Nanobody variants against a DUF982 domain-containing protein

The target is a DUF982 domain-containing protein from Hyphomicrobiales, possibly a single domain of the full protein.

Target sequence: MWFQPPVSVMTDKPGLSISISSVERAAEQLLTWQESGPKWRLAVAACLDALGGKGTPDQARAAFVDAAKECGMWLGG

Starting nanobody sequence: QLQLVESGGGLVQAGGSMRLSCAASRNIADDLFGWHRQAPGKQRELVAKILLNLTHYADSVKGRFTISRDNTKNTVYLQMNSLKVEDTAVYYCAALDIYDFRDYWGQGTQVTVSS

A model of the two together, with the target as the first chain:
């Protein structure tokens, strides 16, 4: 399930970033992050909702951006 | 309520294989499911996570362990290959209900890897 614009996030490797443009890739990225914040939990739920047909890719994207900002990984998008 | 029961642990020689099972009392298709372990005198650590068909592994087990799920049996598995003495621990399954933010834990199963 694609969304735009892509979201740029940091990785655990200094100087390396990745561009996320699908709900599946966003969920994958969330699994690599620490599971401690409310935005992270809402982002996982939004991704599940989109993949299950109960939400939209844009809702998942917005929640993923909030989670990235919460954990300090957001670079752009 | 969600109940989790681990099984499949025991004694195995180094280099061997073992499969752990975690049976859930309800459908777990939308839950974040994980295996954790705690060795004597150490803090509990994450081993592997699964959400839908997406997986994540601790670096210490990548390439040796595989987490999987059978939704028809409401069961999550941990296939452990190329076992090392350092893998000796009590293994716990856990589920996070994403929508109610509750964590559920099993009672654990002992895995002992002998040289």
């Amino acid at each position: 399930m694609w969304f735009q614009p892509p979201v740029s996030v940091m990785t655990d490797k200094p100087g390396l970033s990745i561009s996320i443009s699908s709900v599946e890739r966003a969920a994958e990225q969330l699994l690599t992050w620490q599971e401690s914040g409310p935005k992270w939990r809402l982002a996982v739920a939004a991704c599940l909702d989109a993949l299950g047909g109960k939400g939209t890719p844009d809702q998942a994207r917005a929640a993923f951006v909030d989670a990235a900002k919460e954990c300090g990984m957001w670079l752009g998008g | 309520q969600l109940q989790l029961v681990e099984s499949g642990g025991g004694l195995v020689q180094a280099g061997g294989s073992m499969r752990l099972s975690c049976a859930a009392s309800r459908n777990i298709a939308d839950d974040l499911f994980g295996w954790h372990r705690q060795a004597p005198g150490k803090q509990r650590e994450l081993v592997a996570k699964i959400l839908l068909n997406l997986t994540h592994y601790a670096d210490s087990v990548k390439g040796r362990f595989t987490i999987s799920r059978d939704n028809t049996k409401n069961t999550v598995y941990l296939q452990m290959n190329s076992l090392k003495v350092e893998d000796t621990a009590v293994y716990y399954c856990a589920a996070l209900d994403i929508y109610d933010f509750r964590d559920y834990w099993g009672q654990g199963t002992q895995v002992t890897v002998s040289s």

The site on the target is mostly helical, taking in residues from A27 to T32 and from W40 to L51, plus W33 in the loop between. It offers nonpolar side chains such as L31, W40, V44 and L48 alongside the charged E28, R41 and D49. Numbering is sequential along each chain and follows no antibody scheme.

All structures and outcomes here are computed rather than measured, with each effect judged by how a structure prediction model scores the interface. Each mutant is made from the best design so far and compared with it.

1. How does L51W/I98A compare with the starting nanobody? It is a better predicted binder, and both swaps carry forward. In CDR2, the binder's L51 lies against target L31 and L48, whereas tryptophan spans target A27, V44 and L48. In CDR3, alanine keeps isoleucine's contact with target A45 but gives up V44 and L48. Binder D30 and Y99 also gain target L48, and binder L32 gains target L31. The broad indole plausibly suits this nonpolar surface, though neither swap can take the credit alone.

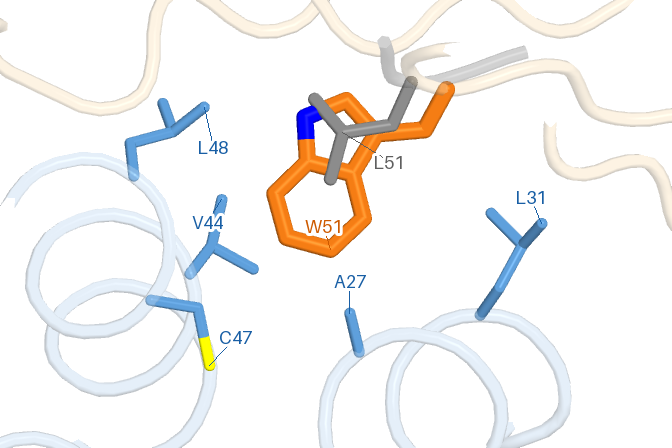
Binder L51W near target A27, L31, V44 and L48, with the old side chain gray, the new one orange and target residues blue. Only one of the repeated predictions is pictured each time, with dashes for its possible hydrogen bonds; the description keeps to bonds found in a majority of the models.

2. What does W51L/F101D do to predicted affinity? It lowers it, so the mutant is set aside. Leucine trades target A27 and V44 for L31, and binder D30 loses target L48. In CDR3, F101 rests against target P38, R41 and L42 and makes a backbone hydrogen bond to R41, while aspartate only grazes R41. Reduced coverage at either position could be responsible.

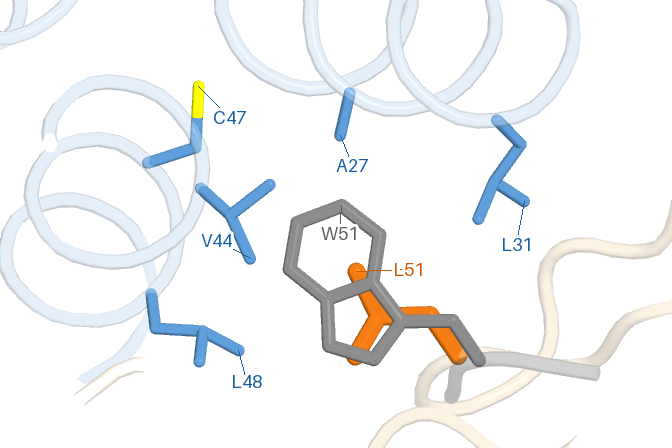
Binder W51L near target A27, L31, V44 and L48.

3. Where does D30N/K49E rank? Far lower, and neither swap is kept. In the best design so far, D30 of CDR1 touches target L48, and K49 of CDR2 lies against target L31 while hydrogen bonding to the backbone of L31 and W33. The mutant cannot be placed reliably, so its contacts are unknown. Glutamate cannot donate hydrogen bonds to backbone carbonyls as lysine does, which is one possible cause.

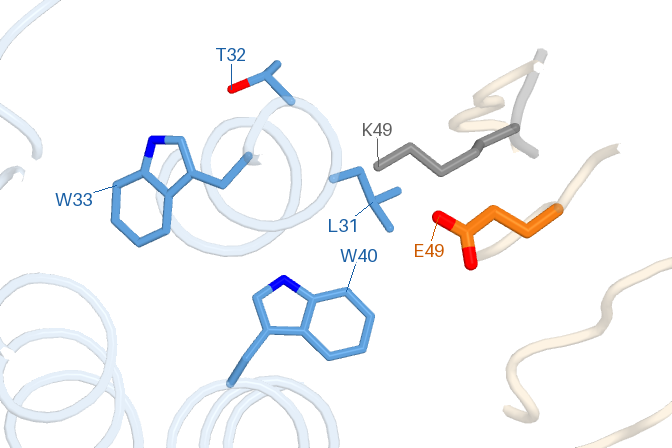
Binder K49E with target L31, T32, W33 and W40.

4. How does K49E/D103I fare? It scores far below the best design so far and is dropped. Again no dependable binding arrangement emerges. Besides removing the lysine, this mutant replaces D103, which forms a salt bridge from CDR3 to target R41, with an uncharged side chain. K49E is shared with the previous mutant, which casts suspicion on it without isolating it.

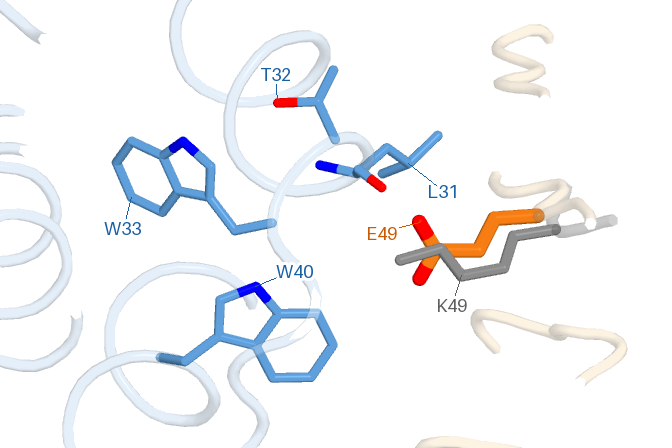
Binder K49E beside target L31, T32, W33 and W40.

5. What is the effect of L52V alone? It is predicted to destabilize the complex greatly, so leucine stays. From CDR2, L52 reaches target L48, whereas valine makes no consistent target contact. Valine is shorter and branches closer to the backbone, so reach or loop shape probably matters here beyond simply being nonpolar.

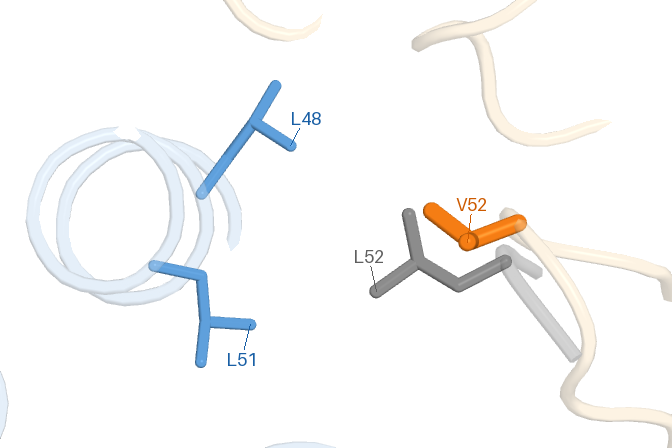
Binder L52V near target L48 and L51.

6. What happens with W51V/D103E? Predicted affinity is much lower, and both swaps are discarded. Beforehand, binder W51 covers target A27, V44 and L48, and binder D103 pairs with target R41. Afterward, the modelled complex is too uncertain for contacts to be read. Valine offers much less surface than tryptophan, and glutamate holds the same charge as aspartate farther out, so either might spoil the fit.

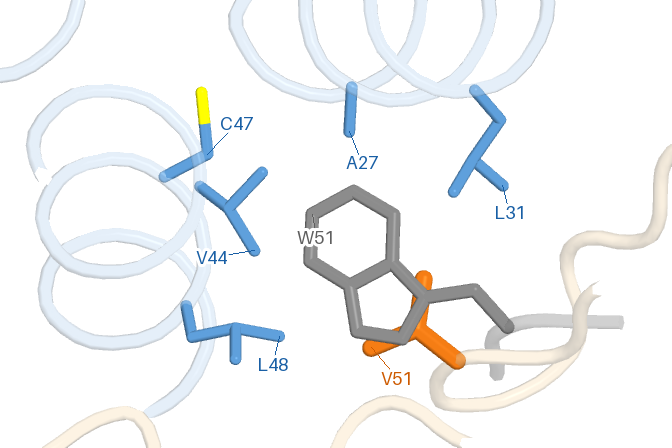
Binder W51V with target A27, L31, V44 and L48.

7. Does T55Y/D103Q score above or below the best design so far? Below, so it is not retained. Position 55 in CDR2 only brushes target L31, whether threonine or tyrosine. Glutamine at 103 exchanges the salt bridge to target R41 for a faint touch on S36. Other contacts shift too: binder K49 loses its hydrogen bond to target L31, and target A45 passes from binder A98 and Y99 to F101. The missing charge is a reasonable explanation, although T55Y may contribute.

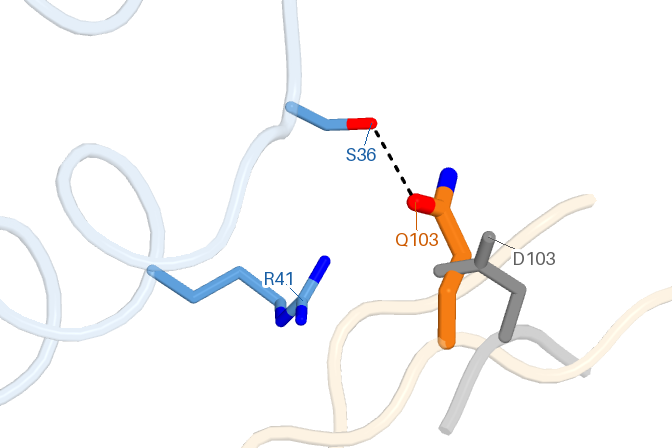
Binder D103Q near target S36 and R41.

8. What comes of L54I/H56D, both in CDR2? The mutant is a poorer predicted binder and is left behind. Isoleucine keeps leucine's contacts with target A27 and E28 and adds L31. Binder H56 sits against target L31 and T32, but aspartate retains only L31. A small, charged group may suit that leucine less well than a ring does, though the swaps are not separated.

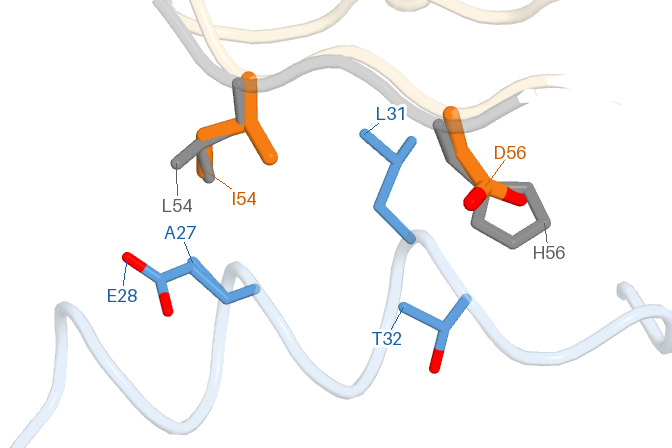
Binder L54I/H56D near target A27, E28, L31 and T32.

9. How does L96F affect the complex? It is predicted to stabilize it, and the swap joins L51W/I98A in the best design so far. Leucine at this CDR3 position meets target W40, while phenylalanine extends across W40, R41 and V44. Binder F101 gains target A45, although Y99 draws back from target A45 and L48, and binder L52 loosens from L48. This single swap earns the credit, probably because its flat ring covers the helix more fully.

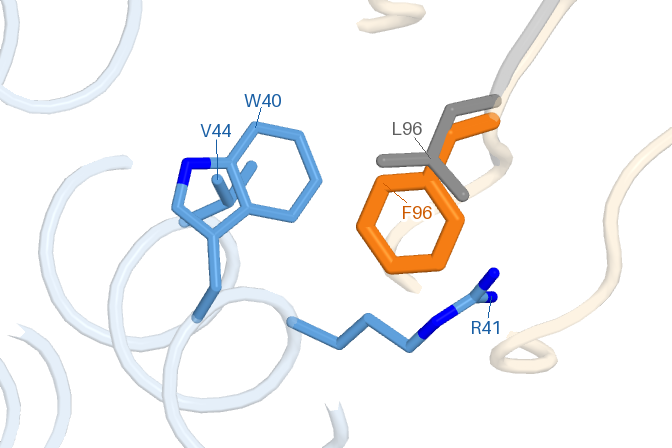
Binder L96F near target W40, R41 and V44.

10. Where does F33M, in CDR1, leave predicted affinity? About where it was, and the binder keeps F33. Neither phenylalanine nor methionine makes a lasting contact with the target, which fits the lack of effect.

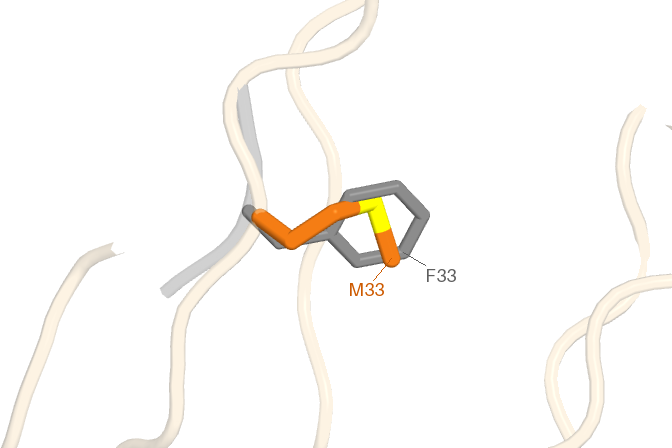
Binder F33M, with no target residue close enough to be drawn.

11. How does W51L/F101D rank with F96 in place? Far lower than the best design so far, which stands. Leucine again touches target L31 and L48 without reaching A27 or V44, and binder D30 again loses target L48. Aspartate gives up phenylalanine's contacts with target L42 and A45, but this time forms a salt bridge with R41. That pairing appears insufficient to offset the combined losses.

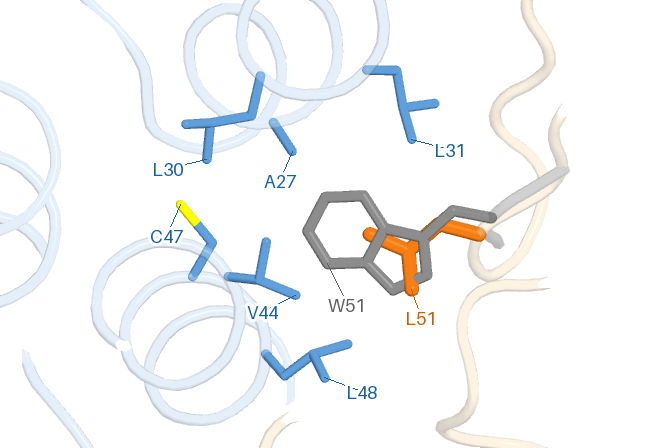
Binder W51L near target A27, L30, L31, V44 and L48.

12. What does K49F do by itself? It makes a much poorer predicted binder, so lysine remains. Phenylalanine's side chain cannot reproduce the hydrogen bonds to the backbone of target L31 and W33, and the prediction finds no convincing placement for the mutant. This swap isolates binder position 49 and suggests that nonpolar bulk cannot stand in for lysine's amino group.

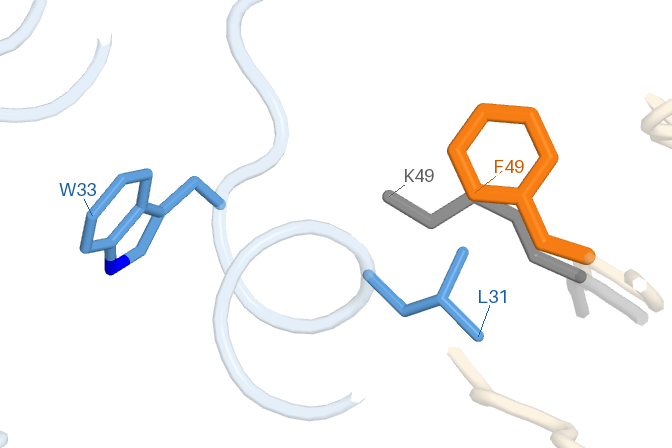
Binder K49F with target L31 and W33.

13. Is predicted affinity higher or lower with L52Q/H56F? Much lower, and neither swap goes forward. Binder L52 now only skims target L48 and L51, and glutamine skims L48. Phenylalanine meets target L31 and T32 just as histidine does. Farther off, binder F96 loses target W40 while Y99 gains target L48. The small contact changes at the swapped positions do not explain so large a drop.

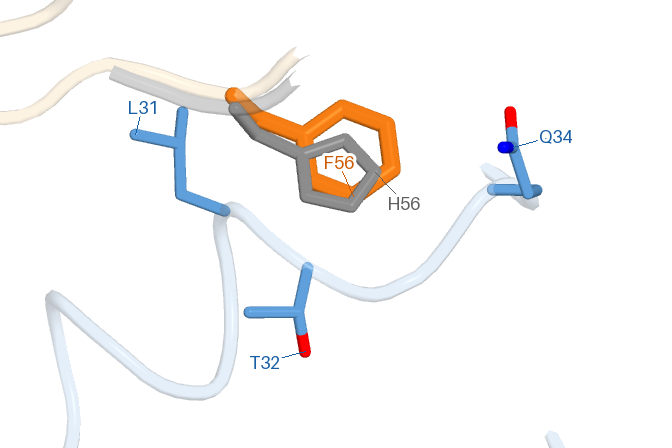
Binder H56F near target L31, T32 and Q34.

14. How does K49M/F96W score? Far below the best design so far, so it is set aside. Methionine lies against target L31 and W40 but lacks lysine's hydrogen bonds to the backbone. Tryptophan at 96 keeps target R41 and loses W40 and V44. New contacts elsewhere, including a hydrogen bond from binder Y99 to target D49, do not compensate. The missing amino group, an oversized ring or both may be to blame.

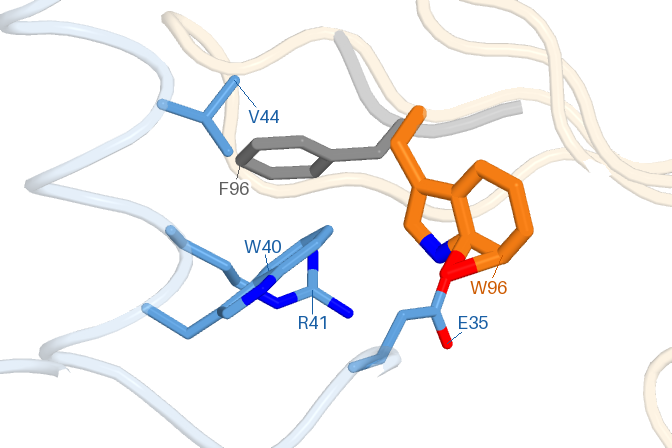
Binder F96W near target E35, W40, R41 and V44.

15. What follows from D100R/F101D in CDR3? The mutant ranks higher and becomes the best design so far. Position 100 has no stable target contact before or after. At 101, a ring lying against target R41, L42 and A45 gives way to an aspartate that makes a salt bridge and a backbone hydrogen bond with R41. Binder A98 gains target V44, and Y99 gains target L48 and a hydrogen bond to D49. Charge pairing plausibly helps, but F101D also appears in the lower-ranked mutants with W51L, so any benefit may depend on binder W51 or R100.

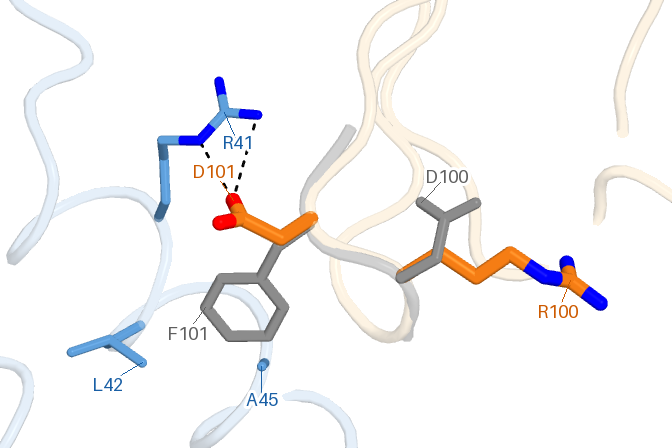
Binder D100R/F101D with target R41, L42 and A45.

16. What is the result of H56M/D101W? It is predicted to destabilize the complex severely, and neither swap is kept. Methionine holds on to target L31 but loses T32. Tryptophan spreads over target P38, R41 and L42, at the cost of aspartate's salt bridge and backbone hydrogen bond with R41. The losses at either position could account for the fall.

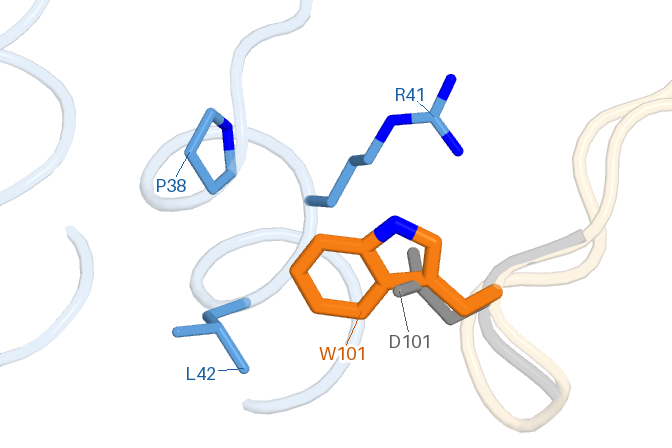
Binder D101W near target P38, R41 and L42.

The best design overall is mutant 15, which carries L51W/L96F/I98A/D100R/F101D. It ranks far higher than the starting nanobody, and its interface is predicted with confidence.

Final sequence: QLQLVESGGGLVQAGGSMRLSCAASRNIADDLFGWHRQAPGKQRELVAKIWLNLTHYADSVKGRFTISRDNTKNTVYLQMNSLKVEDTAVYYCAAFDAYRDRDYWGQGTQVTVSS

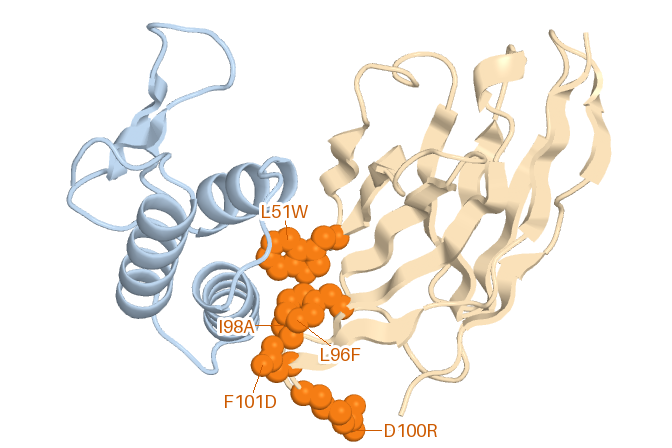
The whole final complex, with the target pale blue, the binder pale orange and side chains that differ from the start as orange spheres.

The predictions favor a binder that covers the target's nonpolar helical surface with well-fitted aromatic rings. Tryptophan at binder position 51 spans target A27, L30, L31, V44 and L48, while phenylalanine at 96 covers target W40, R41 and V44. Around them, binder D30, L32, L54, H56 and a small A98 extend the contact, and Y99 hydrogen bonds to target D49.

They also favor specific polar partners: lysine at binder position 49 for the backbone of target L31 and W33, and aspartates at 101 and 103 for target R41. The support for D101 comes only in the company of binder W51 and R100.

The clearest swaps to avoid are K49F and L52V, each of which sharply lowers predicted affinity alone. Other replacements of binder K49 or L52, smaller residues at 51, tryptophan at 96 or 101, and replacements of H56 or D103 are also disfavored, though that evidence comes from paired swaps whose separate effects remain uncertain.